Tuning a minibinder against a MarR family regulator

An arginine is the landmark of this binding site, projecting from a target helix with a positively charged tip on a long hydrocarbon stem. The protein it belongs to is a DNA-binding MarR family transcriptional regulator from Actinomycetes.

The target sequence, which may be one domain of the protein: MTEGPLASPGFWLHHAALRWRAELDRRLREVGLTPTQFLLLASTGWVEHTQGAPTQQQVAQTAGADRMMTSKVVKNLEDAGLLRRTPDPSDARAYRLQLTPAGRRTARKAIAIAAELDKELFGDNPASLRDMLQAIAEG

The starting minibinder, 76 residues long: SDDIKDLLMELRRILAEAEEAAGDDEDAKDAVAEMRFDFYFFYKLYKNGEFDPDEDEADLRRLYNAAKEFLERLRQ

Modelled complex:
């Protein structure tokens, strides 16, 4: 009989997320990225692929990052030569993001690293788990 | 014809066939979507004149081989 926090799915969700992020951080050192840098870089590619011409806000929403963190990390990625910011022609106070060639190559490698970690932690049948987690995240 | 261009066009065809062969199998559909996203990065490098055979060709050929193998498994 499981009692206390061990009965809570939320308790285990918290610990699983911490484990996943720690493992991802270790593996991403191969390509010189933190997990937040990875999420923003990969999300830039994803929004470009699915919607085109990504704004910084769209990328932040996709990555699950707050606005302040996004601004700081996007500047770090730009300084590293992995992406560029340009003013959004439709809103002078917003930015659009573009991957550089180095950014595209780095994102590919990082996505492969993250995909391998997902297989190791969540197995070969991820769709059911992903759908449940996504429903929780999106409310 | 350009060998890289031909490889990209054939890979795109293979991924379209794999998407069809995946049908209602959600895990297979996800695997195809991952490969299509990976293909997109190579396609953008190529289309922008930024594809570098020394940096990119080996990785593109690995994706091509993985996609072929995956399609073959779906059809068994």
């Amino acid at each position: 009989m499981t009692e206390g926090p061990l009965a809570s799915p939320g308790f285990w969700l918290h610990h699983a997320a911490l484990r996943w992020r720690a493992e991802l951080d270790r593996r991403l050192r191969e390509v010189g990225l933190t997990p937040t840098q990875f999420l923003l870089l990969a999300s830039t590619g994803w929004v470009e692929h699915t919607q085109g011409a990504p704004t910084q806000q769209q990328v932040a929403q996709t990555a699950g990052a707050d606005r302040m963190m996004t601004s700081k990390v996007v500047k770090n990625l730009e300084d590293a030569g992995l992406l560029r910011r340009t003013p959004d022609p439709s809103d002078a106070r917003a930015y659009r993001l573009q991957l550089t060639p180095a950014g595209r190559r780095t994102a590919r490698k990082a996505i492969a690293i993250a995909a391998e970690l997902d297989k190791e932690l969540f197995g070969d049948n991820p769709a059911s788990l992903r759908d449940m987690l996504q429903a929780i995240a999106e409310g | 014809s350009d060998d890289i261009k031909d490889l990209l066009m054939e890979l795109r065809r293979i991924l379209a066939e794999a998407e069809e062969a995946a049908g209602d199998d959600e895990d297979a559909k996800d695997a195809v979507a991952e490969m299509r996203f990976d293909f997109y990065f190579f396609y953008k490098l190529y289309k922008n004149g930024e594809f570098d055979p020394d940096e990119d060709e080996a990785d593109l050929r690995r994706l091509y081989n993985a996609a072929k193998e995956f399609l073959e498994r779906l059809r068994q």

Every structure and binding outcome here comes from computation, and nothing has been measured.

That arginine is R108, and the target's R104 and R105 lie close by. The binder lays its second helix across this patch, while the following loop and third helix reach toward R105 and R108. Each round makes one or two substitutions in the parent sequence, meaning the best design so far, and is compared with it.

What does E to I at position 50 do? Predicted affinity is far lower. In the parent, this loop glutamate rests against the target's P101 and makes a backbone hydrogen bond to the target's R105. With isoleucine, the binder has no reliable placement. A branched, oily side chain may be a poor match for this loop.

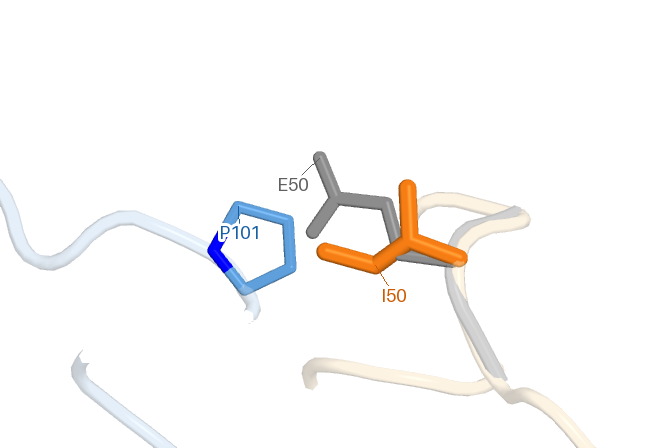
E to I at position 50 is overlaid on the parent's pose near target P101, with the old side chain gray, the new one orange and the target blue. The close-ups each come from a single predicted structure, whose polar contacts are dashed; the text follows the consensus of the predictions, so the two can differ.

How about D to F at position 27 together with K to D at position 44? The pair is expected to hurt badly. The binder's D27 touches target N125 and hydrogen bonds to the backbone of target A127, while its K44 lies against the similarly charged R104 of the target. An aspartate there looks attractive on charge alone, yet no convincing complex emerges. Either substitution could be responsible.

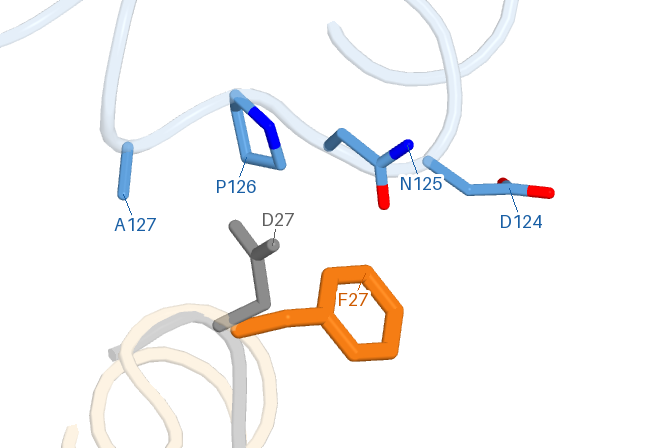
D to F at position 27 is laid onto the parent's pose beside target D124, N125, P126 and A127.

What happens with E to K at position 50? This is expected to be a much weaker binder. Lysine keeps a long, polar side chain in the loop that meets the target's P101, but the binder's position becomes uncertain. Since isoleucine fares poorly too, the shared problem may be losing a negative charge near the target's arginines.

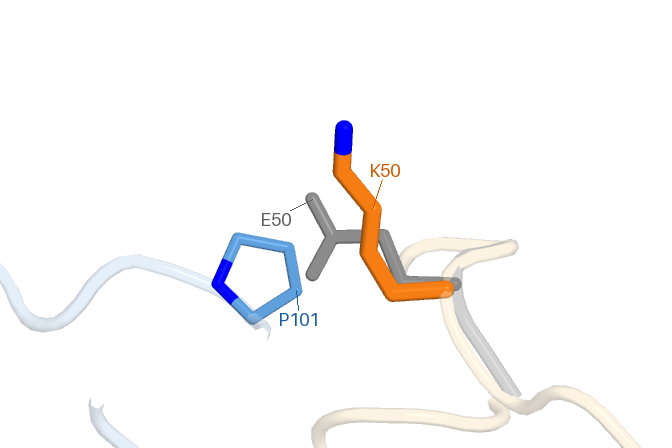
E to K at position 50 is superimposed on the parent's pose next to target P101.

And Y to S at position 40 with E to D at position 50? Predicted affinity falls steeply. The binder's Y40 lies against target E48 and H49 and hydrogen bonds to E48, a reach that serine probably cannot match. Aspartate preserves the charge at position 50 but shortens the side chain. With no trustworthy complex to inspect, the effects cannot be separated.

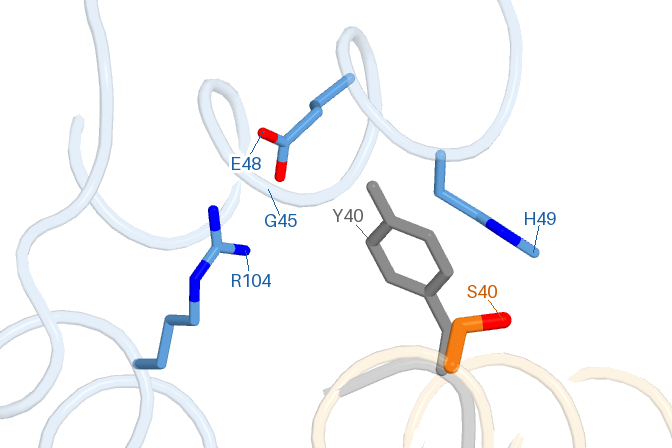
Y to S at position 40 appears on the parent's pose with target G45, E48, H49 and R104.

What comes of F to I at position 41 and E to S at position 55? Together they are expected to hurt. The binder's F41 nestles among target G45, R104, A107, R108 and I111, whereas isoleucine reaches only the arginines. Serine at 55 merely grazes target R105, where glutamate sits against it. The binder's D38 and D59 gain packing on target R108, apparently too little to make up for the smaller side chains.

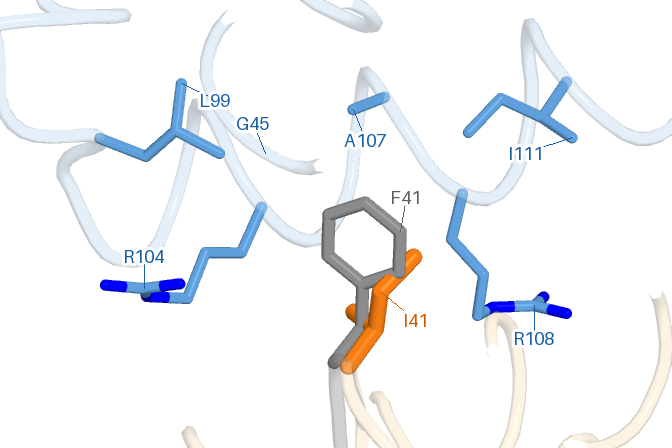
F to I at position 41 is shown among target G45, R104, A107, R108 and I111.

What is the effect of D to E at position 56? Predicted affinity is much lower. Glutamate keeps aspartate's salt bridge to target R105 and adds packing against it, and the binder's D59 settles against target R108. Farther away, the binder's D27 loses its hydrogen bond to the backbone of target A127. The longer side chain might shift the binder, but the local contacts do not explain so large a drop.

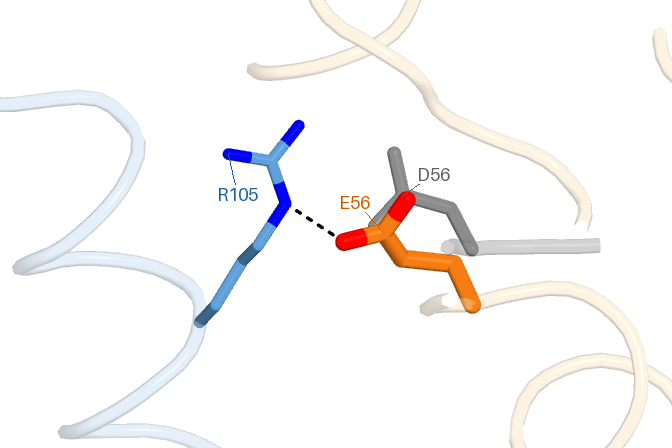
D to E at position 56 is shown beside target R105.

What about F to P at position 37 combined with F to I at position 41? The result is expected to be a far weaker binder. The parent's F37 covers target G45, W46, H49 and I111, next to the patch that its F41 fills. Both rings disappear, and no dependable binding arrangement is found. Proline also lacks the backbone hydrogen bond donor that a helix needs, so it may distort the second helix.

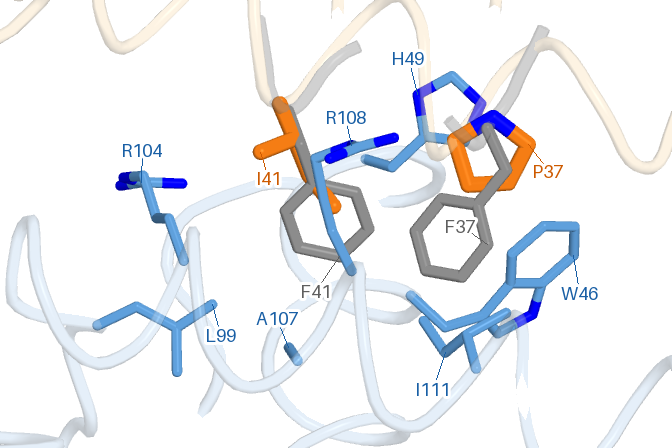
F to P at position 37 and F to I at position 41 are overlaid on the parent's pose near target W46, H49, R104, R108 and I111.

How does D to F at position 38 fare? It is expected to hurt severely. The binder's D38 forms a salt bridge with target R108, which phenylalanine cannot do, and the variant has no clear docking position. The lost charge, the added bulk or both may be to blame.

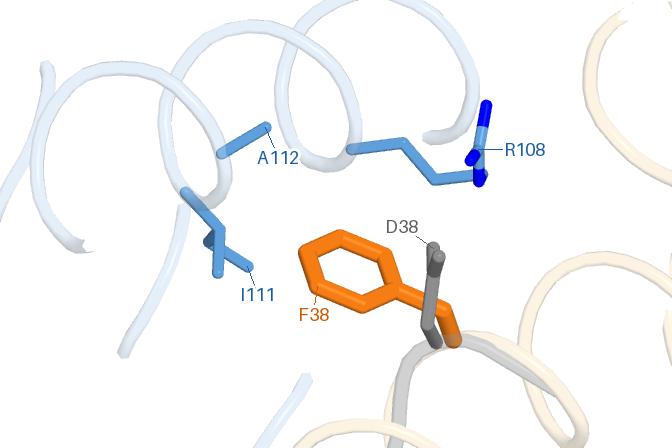
D to F at position 38 is placed on the parent's pose alongside target R108, I111 and A112.

Where do D to E at position 30 and F to E at position 41 lead? Predicted affinity drops sharply. In the parent, D30 makes a salt bridge with target R130, and F41 fills the space between target G45, A107, I111 and the neighboring arginines. The variant cannot be placed with any certainty. Putting a charge into that largely nonpolar space is a plausible cause, though the longer acid at position 30 could contribute too.

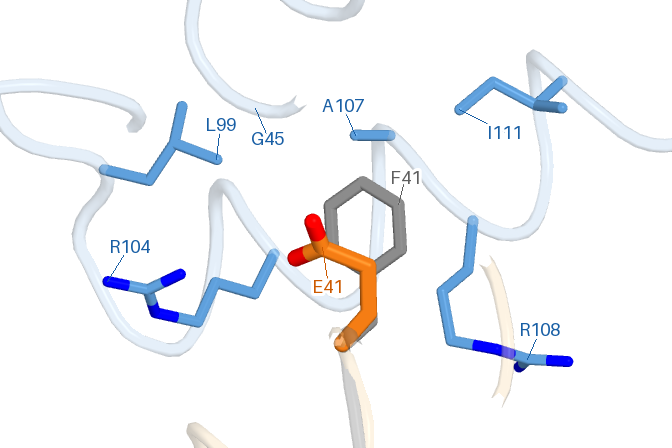
F to E at position 41 is drawn on the parent's pose among target G45, R104, A107, R108 and I111.

What follows from E to K at position 26 with D to N at position 27? Predicted affinity is higher. The binder's E26 only brushes target A127, but lysine forms a salt bridge with target D131. Asparagine at 27 retains the contact with target N125 and the hydrogen bond to the A127 backbone. This edge of the target carries the acidic D124 and D131, so a less negative partner plausibly suits it, although neither substitution is tested alone. Both enter the parent sequence.

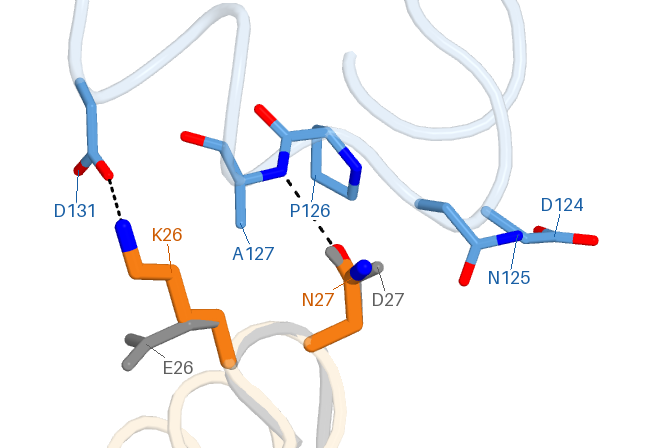
E to K at position 26 and D to N at position 27 are shown with target D124, N125, P126, A127 and D131.

How does D to E at position 56 play out in the new parent sequence? Once again it is expected to hurt a great deal. Glutamate holds the salt bridge to target R105 and also leans on that side chain, while the binder's D38 and D59 gain packing against target R108. This time the binder's F41 loses touch with target G45. The contacts still leave the size of the drop unexplained, but the same outcome in two backgrounds suggests that length matters here even when charge is conserved.

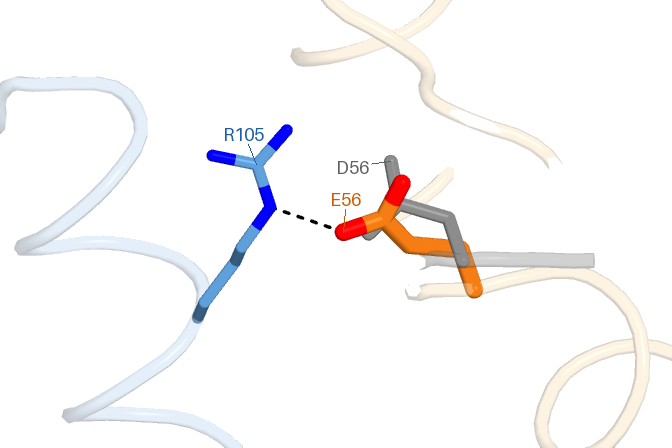
D to E at position 56 is pictured next to target R105.

What do D to R at position 52 and E to A at position 55 bring? This variant is expected to be a far weaker binder. The parent's D52, in the loop, makes only glancing contact with target R105, and its E55 rests against that same arginine. The substitutions remove two negative charges and add a positive one, and no credible complex results. Repulsion from R105 is a reasonable guess, but the share of each change is unknown.

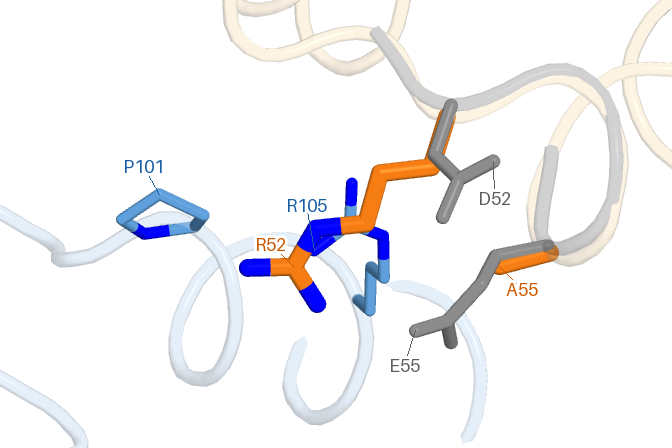
D to R at position 52 and E to A at position 55 are superimposed on the parent's pose near target P101 and R105.

And F to R at position 39? It is expected to help. Although this position lies in the binder's second helix, neither phenylalanine nor arginine makes a lasting contact with the target, so the interface offers no explanation. Arginine favors helices and tolerates water well, so it might benefit the binder's own fold, but that is speculation. R39 joins K26 and N27 in the parent sequence.

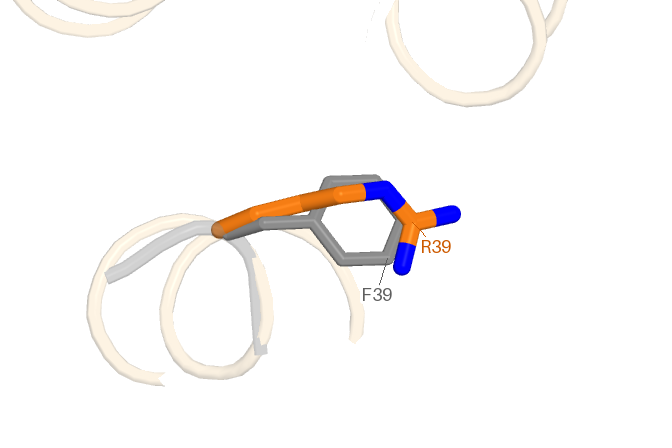
F to R at position 39 is shown with no target residue near enough to draw.

What happens when D to L at position 38 accompanies D to E at position 56? Predicted affinity is lower. Leucine trades the salt bridge with target R108 for nonpolar contact with target R108 and I111. Glutamate at 56 lies against target R105 and now bridges to both R105 and R108. The binder's D59 gains packing against R108, while its E55 loses packing against R105. The drop is milder than for glutamate at 56 alone in earlier parents, so the new contacts may partly compensate, though the backgrounds differ.

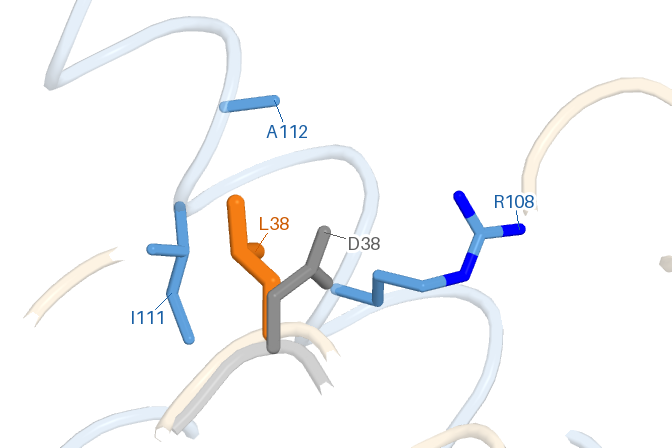
D to L at position 38 appears beside target R108, I111 and A112.

How does K to G at position 44 turn out? It is expected to hurt greatly. The binder's K44 lies along target R104 despite their like charges, and glycine scarcely reaches it. The binder's F41 picks up a contact with target L99, evidently not enough. The packing of lysine's long stem may outweigh the repulsion, and flexible glycine may also loosen the helix.

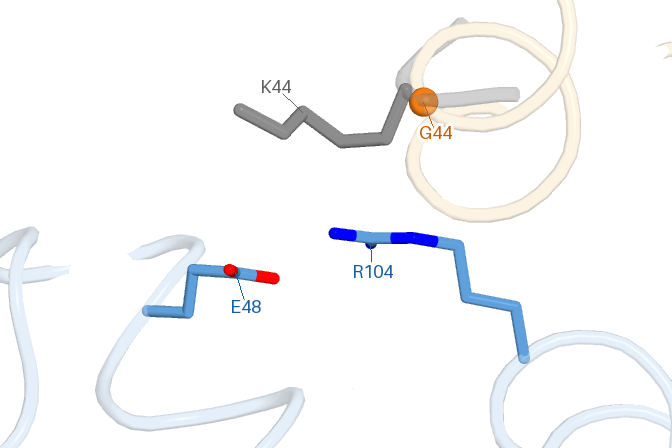
K to G at position 44 is shown with target E48 and R104.

What about F to L at position 41 with L to N at position 45? The pair is expected to give a weaker binder. Leucine at 41, like isoleucine before it, touches target R104 and R108 but misses G45, A107 and I111. The parent's L45 rests on target P101, R104 and R105. Asparagine gives up R105, keeps the others and hydrogen bonds to R104 and the P101 backbone.

Contacts also change farther away. The binder's N27 leaves target N125 and A127 to hydrogen bond with target R130, its K26 comes close to that same positive charge, and its E55 gains a salt bridge with target K109. The new polar contacts apparently do not repay the lost fit, though neither substitution can be blamed alone.

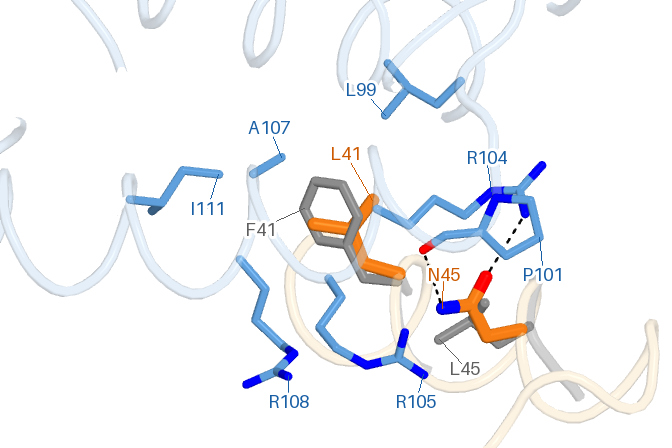
F to L at position 41 and L to N at position 45 are shown among target P101, R104, R105, A107, R108 and I111.

The best design overall carries E to K at position 26, D to N at position 27 and F to R at position 39. Its predicted affinity is far higher than that of the starting minibinder, and its interface is modelled with confidence.

Its sequence: SDDIKDLLMELRRILAEAEEAAGDDKNAKDAVAEMRFDRYFFYKLYKNGEFDPDEDEADLRRLYNAAKEFLERLRQ

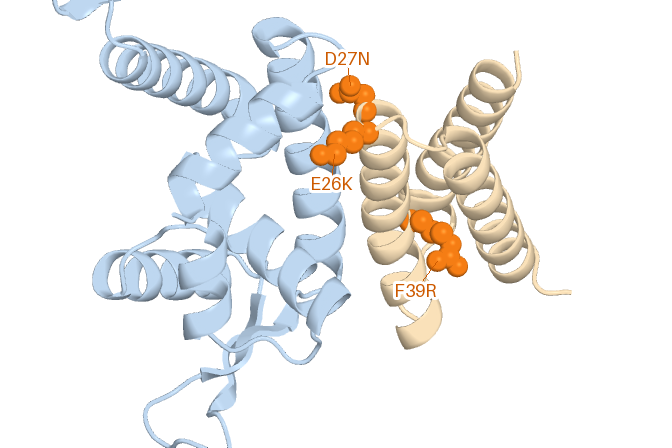
The whole final complex is shown with the target pale blue, the binder pale orange and the side chains that differ from the start as orange spheres.

Against this target, the predictions favor a helix with an aromatic center. The binder's F37 covers target G45, W46, H49 and I111, its Y40 reaches target E48, and its F41 fills the space by target A107 more fully than isoleucine or leucine does, although these rings are only ever changed in paired substitutions. Beside them, K44 and L45 supply hydrocarbon surface against target R104 and its neighbors.

Around that center, the predictions favor acids facing the target's arginines: binder D30 for R130, D38 and D59 for R108, and E50, E55 and the short D56 near R105. The edge by target D131 appears to prefer lysine at binder position 26 together with neutral asparagine at 27, and away from the interface arginine is favored over phenylalanine at 39. The changes to avoid, on these predictions, are shrinking or charging the central rings, putting proline or glycine in the binding helix, stripping acids from around target R105 and R108, and lengthening the aspartate at position 56.